Side-chain edits in a minibinder against a Shewanella anti-sigma factor

The target is an anti-sigma regulatory factor (a Ser/Thr protein kinase) from Shewanella.

Target sequence: MNSIQLNLSQKIWSSKLLCAELEQFLQQNSVRTQQRFKVITCILEALSNVLEHTDSHLEQIVVILHCDQEIITIDLLDNSPYTPIDDQVDCPSPFSLSGRGLWIIQNWMDQMRFQASVAGTHLRLSLLR

Starting minibinder: SSEEAMELFEELLRHAGSANEVVAALFMFGDELIRMFDGGQRARFRAVLEEAYKRADAAAQADVDYLFRRIDEADAS

Every structure here is a computed model of the two proteins together, and every outcome is a prediction rather than a measurement.

Round 1 tries E4F in the binder's first helix, where Glu4 only grazes the target's Gln34. The edit is predicted to destabilize the complex severely, and the variant cannot be placed reliably on the target. So faint a contact does not explain so large a loss. The starting design remains the incumbent, the best so far.

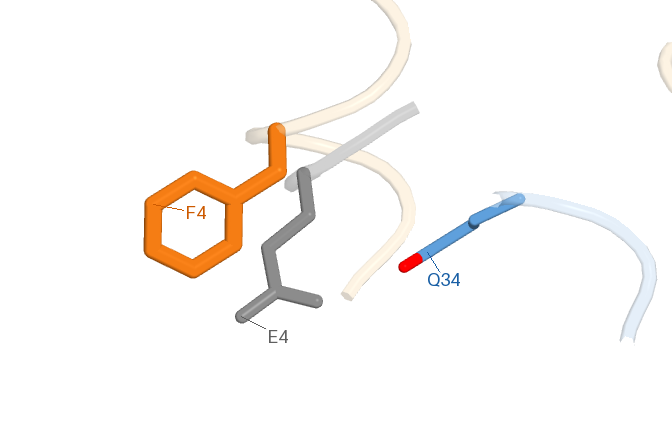
E4F beside target Gln34, with the variant laid onto the incumbent's pose and the old side chain in gray, the new one in orange and the target in blue. The close-ups each come from a single predicted structure, whose polar contacts are dashed; the discussion ignores those that don't recur across predictions.

Round 2 pairs H15D with G17I. The binder's His15, in helix 1, rests against target Trp103 and Ile104, while Gly17 in the following loop brushes target Glu45 and Gly101. The pair comes out behind in the prediction, with no dependable pose. A short, charged aspartate may suit that hydrophobic patch poorly, or isoleucine may strain the loop.

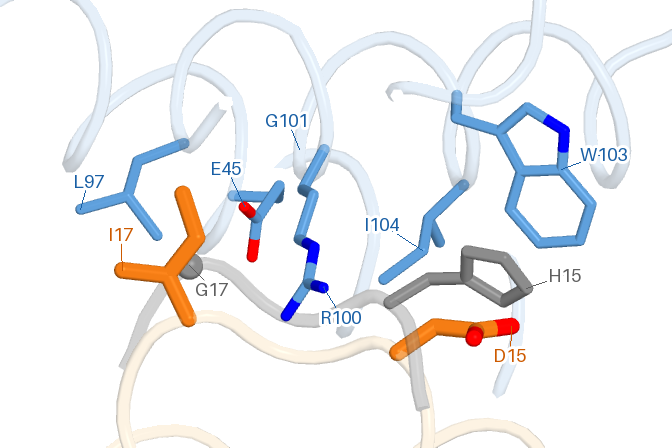
H15D and G17I among target Glu45, Arg100, Gly101, Trp103 and Ile104.

Round 3 combines S1K and E4L. The backbone of binder Ser1 hydrogen-bonds to target Gln34, the residue that binder Glu4 skims. The modelled interaction gets much weaker, and the binder's placement is uncertain. Both variants with a hydrophobic residue at position 4 have fared badly, which hints at a polar preference there, although the lysine could share the blame.

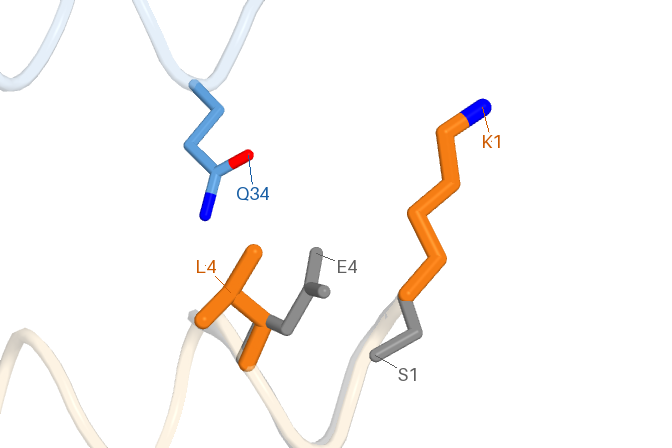
S1K and E4L near target Gln34.

Round 4 makes the edit F9W in helix 1, where the binder's Phe9 lies against the target's Phe37. This is predicted to destabilize the complex. There is no trustworthy pose to inspect, but tryptophan's double ring may be too large for the space.

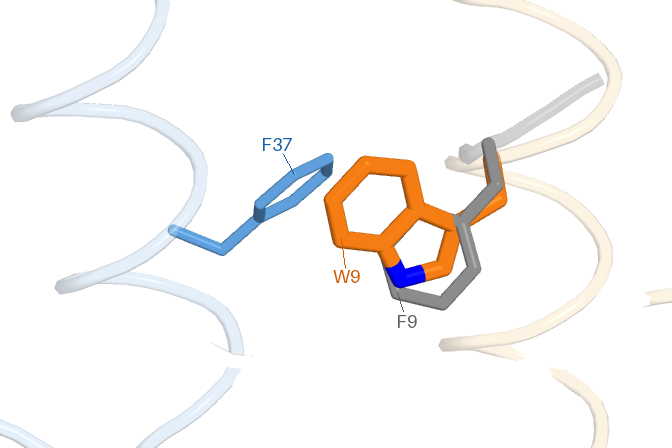
F9W next to target Phe37.

Round 5 brings G17S and A24R. The binder's Gly17 has only glancing contact with target Glu45 and Gly101, and its Ala24, in helix 2, hardly reaches target Leu44. The variant comes out ahead in the prediction and becomes the incumbent, carrying both edits forward.

Ser17 hydrogen-bonds to target Glu45 through both backbone and side chain. Arg24 lies along target Trp13, Cys19 and Leu44 and hydrogen-bonds to the backbone of that tryptophan. Both edits turn a marginal contact into a substantial one, so either could account for the gain.

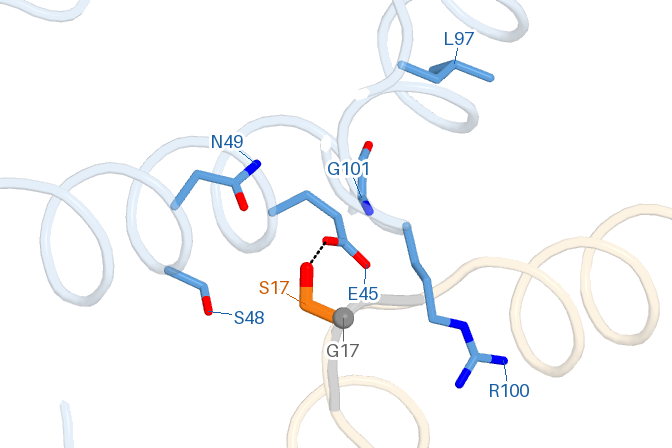
G17S with target Glu45, Ser48, Asn49, Leu97, Arg100 and Gly101.

Round 6 tests F27S in helix 2, where binder Phe27 leans on target Lys16. The modelled interaction gets weaker. Serine scarcely reaches the lysine, which suggests that this position needs enough length to meet the hydrocarbon stretch of that side chain.

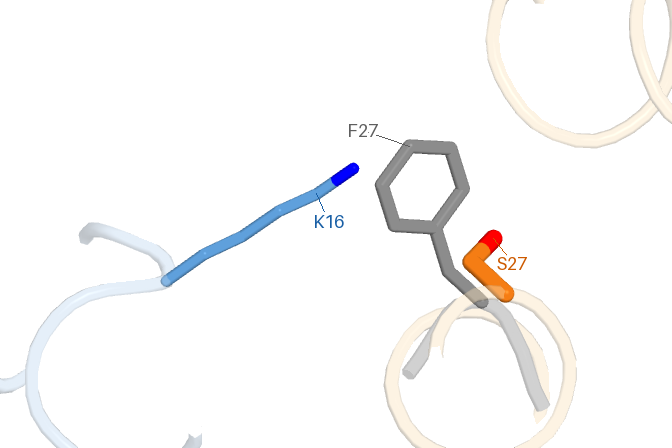
F27S beside target Lys16.

Round 7 joins H15F to E32S. Binder His15 sits on target Trp103 and Ile104 and shares a backbone-to-backbone hydrogen bond with target Gly101. Binder Glu32, in helix 2, forms a salt bridge with target Arg36 and a hydrogen bond with target Thr33, though it lies near the like charge of target Glu23. Together the edits are predicted to destabilize the complex.

Phe15 keeps the packing but not the backbone bond, and Ser32 makes no lasting contact with the target. The lost salt bridge is a plausible cause, although this round cannot separate the two edits.

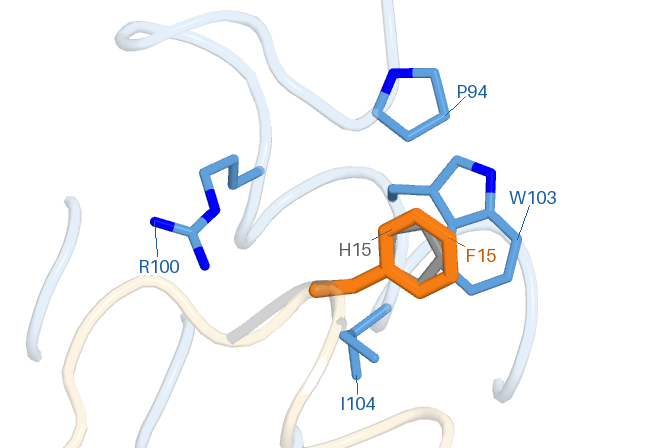
H15F with target Pro94, Arg100, Trp103 and Ile104.

Round 8 tries M28R with D63L. The binder's Met28, in helix 2, nestles against target Cys19 and Glu23, and its Asp63, in helix 4, makes a salt bridge with target Lys16. The variant comes out far behind in the prediction and has no reliable pose. Leucine cannot keep the salt bridge, and arginine may be too long or too charged for the methionine's niche. Either could be costly.

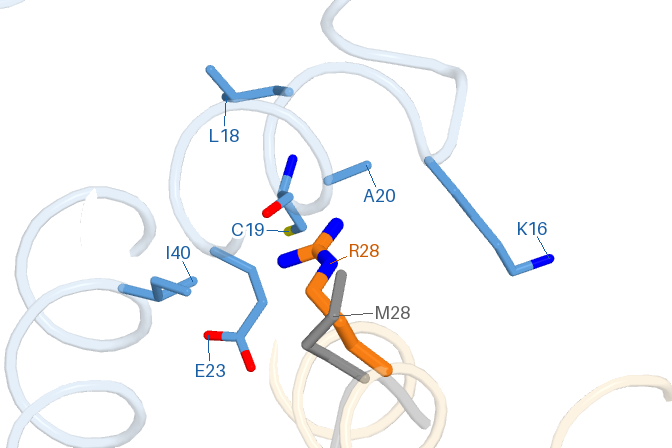
M28R laid onto the incumbent's pose, near target Lys16, Cys19, Ala20, Glu23 and Ile40.

In round 9 the edits are S1T and E32Y. They replace binder Ser1, whose backbone bonds to target Gln34, and binder Glu32, the partner of target Thr33 and Arg36. The modelled interaction gets far weaker.

Thr1 only brushes target Gln34, which binder Leu8 now contacts. Tyr32 rests on target Thr33 without the hydrogen bond or the salt bridge. Two variants lacking Glu32 have now lost ground, pointing to its polar contacts as valuable, though each carries a second edit.

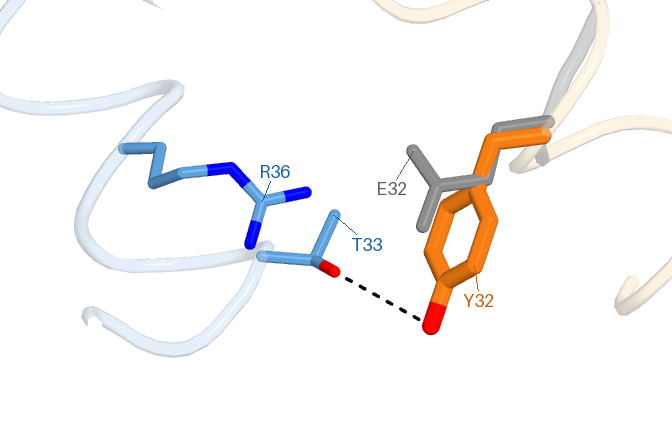
E32Y beside target Thr33 and Arg36.

Round 10 makes the single edit E11S in helix 1. Binder Glu11 lies against target Trp103 and hydrogen-bonds to target Trp108. The edit is predicted to destabilize the complex greatly. Ser11 is left at the very edge of contact with both rings. Glutamate probably does two jobs here, laying its methylene groups on one tryptophan while its carboxylate accepts a hydrogen bond from the other, and serine is too short for either.

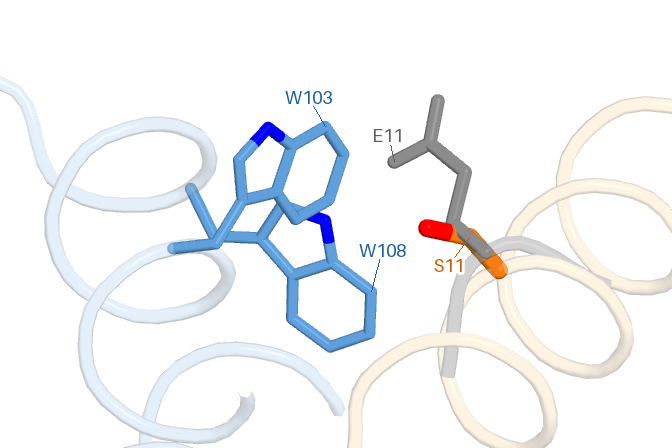
E11S with target Trp103 and Trp108.

Round 11 tests E21L in helix 2, where binder Glu21 makes only faint contact with target Leu44, Glu45 and Ser48. The modelled interaction gets much stronger, and this variant becomes the incumbent.

Leu21 settles against target Leu44 and Glu45, and the backbone of binder Ala16 gains a hydrogen bond to target Arg100. Meanwhile binder Glu4, Leu12 and Arg24 lose their contacts with target Gln34, Thr41 and Cys19, respectively. The likely benefit is twofold: leucine gives the target's Leu44 a hydrophobic partner and removes a negative charge from beside its Glu45.

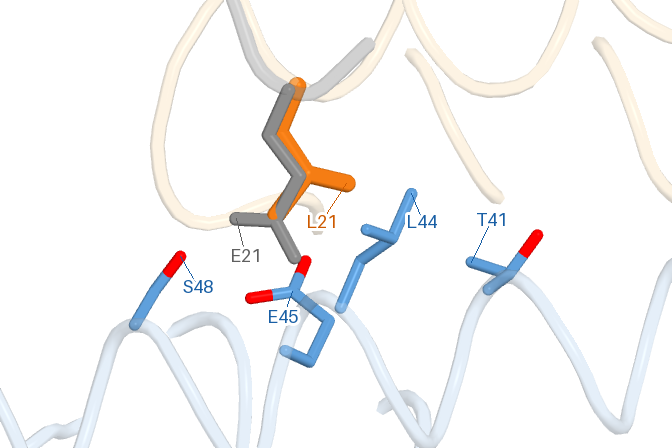
E21L among target Thr41, Leu44, Glu45 and Ser48.

Round 12 combines F9V and M28H. Binder Phe9 contacts target Phe37, and binder Met28 touches target Cys19, Ala20 and Glu23. The pair is predicted to stabilize the complex, so both edits join the incumbent.

Val9 hardly meets target Phe37, while His28 stays against target Cys19 and Glu23. Nearby contacts shift. Binder Ala5 reaches target Gln34, and binder Glu32 and Met36 press on target Thr33. Binder Ala25 slips off target Phe37, and binder Phe29 leaves target Glu23 and Thr33. The helices may be seating a little differently, but neither edit can be credited alone.

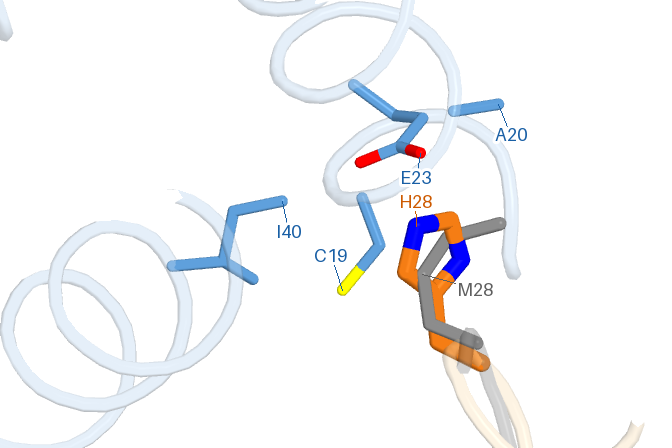
M28H with target Cys19, Ala20, Glu23 and Ile40.

Round 13 tries H15Y. Binder His15 still covers target Trp103 and Ile104, with its backbone bonded to that of target Gly101. The prediction is essentially level, and the incumbent stays. Tyr15 preserves all those contacts, though binder Ala5 parts from target Gln34 and binder Leu13 loses a backbone hydrogen bond to target Arg100. One flat ring apparently serves about as well as another.

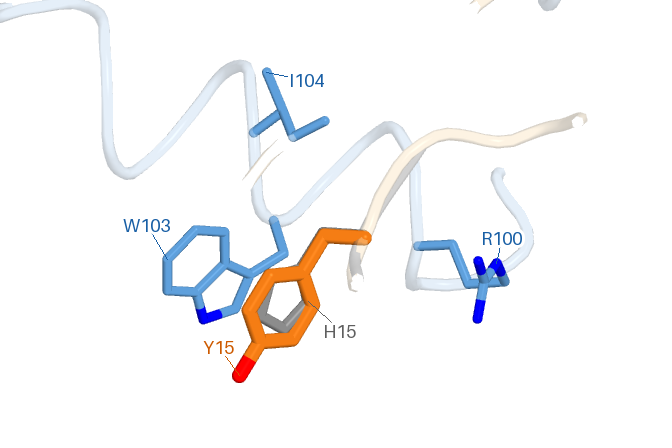
H15Y near target Arg100, Trp103 and Ile104.

Round 14 introduces F27E, replacing the binder ring that rests on target Lys16. The modelled interaction is about as strong as before, and the edit is not kept. Glu27 lies along the lysine and adds a salt bridge, while binder Ala5 loses touch with target Gln34. Set beside the serine of round 6, this suggests that reaching the lysine is what matters, whether with a ring or a long acidic side chain.

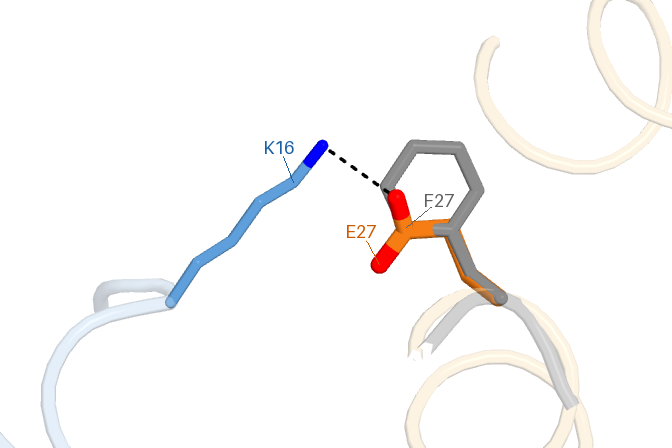
F27E beside target Lys16.

Round 15 tests H15F alone, at the binder histidine that meets target Gly101, Trp103 and Ile104. It comes out roughly even in the prediction, leaving the incumbent in place. Phe15 keeps the packing and the backbone bond and also touches target Pro94, while binder Leu13 loses its bond to target Arg100. This makes E32S the likelier cause of the loss in round 7, although the surrounding design has changed since then.

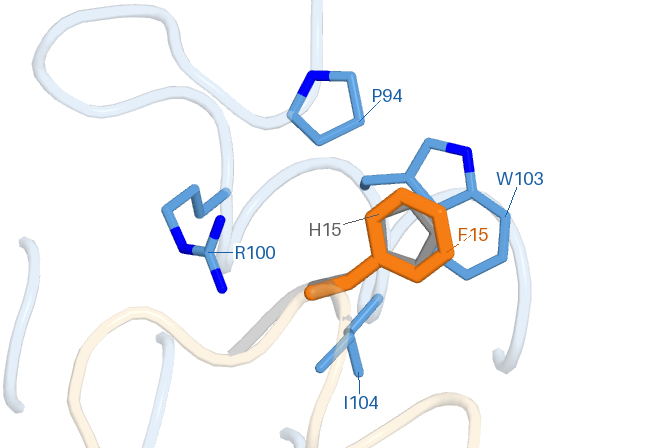
H15F among target Pro94, Arg100, Trp103 and Ile104.

Round 16 pairs V9A with A25M. Binder Val9 grazes target Phe37, and binder Ala25, in helix 2, lightly touches target Phe37, Thr41 and Leu44. The predicted stability hardly moves, so neither edit is carried forward.

Ala9 remains marginal, but Met25 fits against target Phe37, Ile40, Thr41 and Leu44. Binder Glu4 replaces Ala5 against target Gln34, binder Phe29 regains target Thr33, and binder Arg24 loses its packing with target Trp13. Gains and losses may cancel, but the contacts do not show why the extra packing brings no advantage.

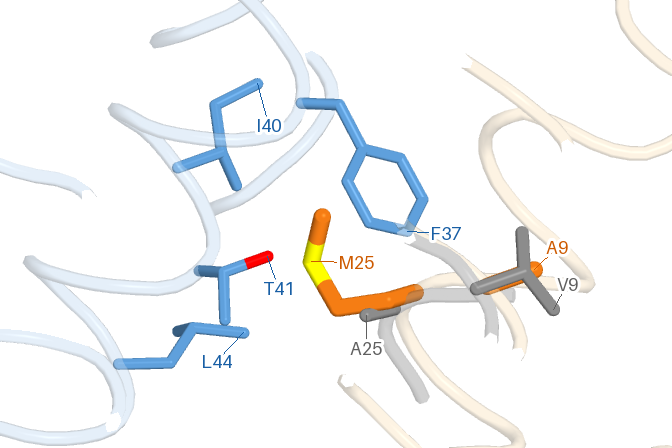
V9A and A25M with target Phe37, Ile40, Thr41 and Leu44.

Round 17 makes the edits A5Q and R24Q. Binder Ala5, in helix 1, touches target Gln34. Binder Arg24 lies on target Trp13 and Leu44 and hydrogen-bonds to the target backbone at Trp13 and Ser15. The variant about ties with the incumbent in the prediction and is set aside.

Gln5 contacts target Phe37, and Gln24 rests on target Ser15 without the arginine's hydrogen bonds. Binder Ser1 and Leu12 lose their holds on target Gln34 and Phe37, respectively. Arg24 may matter less than its contacts suggest, unless Gln5 compensates.

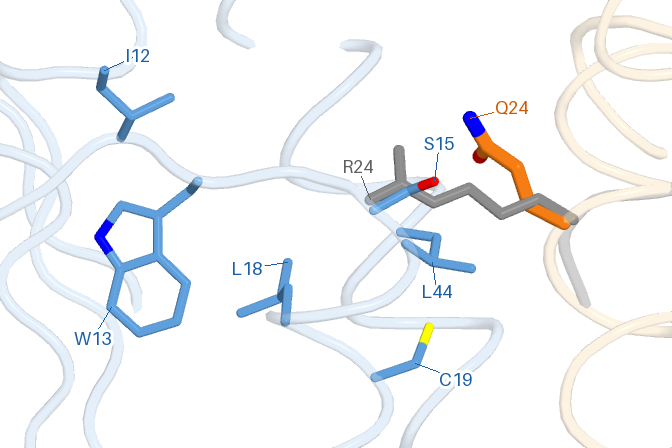
R24Q near target Ile12, Trp13, Ser15, Leu18, Cys19 and Leu44.

The best design overall is the one from round 12. It carries F9V, G17S, E21L, A24R and M28H, has a confidently modelled interface, and comes out far ahead of the start in the prediction.

Final minibinder: SSEEAMELVEELLRHASSANLVVRALFHFGDELIRMFDGGQRARFRAVLEEAYKRADAAAQADVDYLFRRIDEADAS

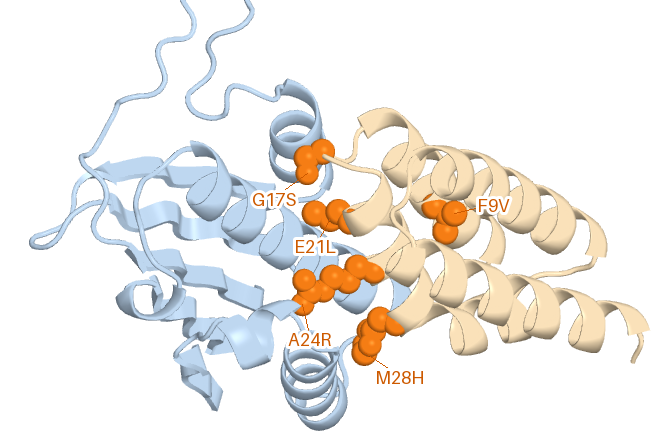
The whole final complex, with the target in pale blue, the binder in pale orange and the side chains that differ from the start as orange spheres.

Against this target, the predictions favor a hydrophobic face on the binder's first two helices, edged with polar side chains that reach their partners. The clearest preferences are for leucine at binder position 21, against target Leu44 and Glu45, and glutamate at position 11, spanning target Trp103 and Trp108. Binder Leu8, Leu12, Leu26 and Phe29 surround target Phe37 in the model, though no round tests them. Binder position 15 accepts histidine, phenylalanine or tyrosine over target Trp103 and Ile104, and position 27 does best with a side chain long enough to engage target Lys16.

Paired edits give more tentative support to binder Glu32 opposite target Arg36, Ser17 opposite target Glu45, Asp63 opposite target Lys16, a long polar residue at position 24, and Val9 together with His28. In the binder, the predictions argue against an acid at 21, serine at 11 or 27, tryptophan at 9 and a large hydrophobic residue at 4. With less certainty, they also disfavor aspartate at 15, isoleucine at 17 and arginine at 28.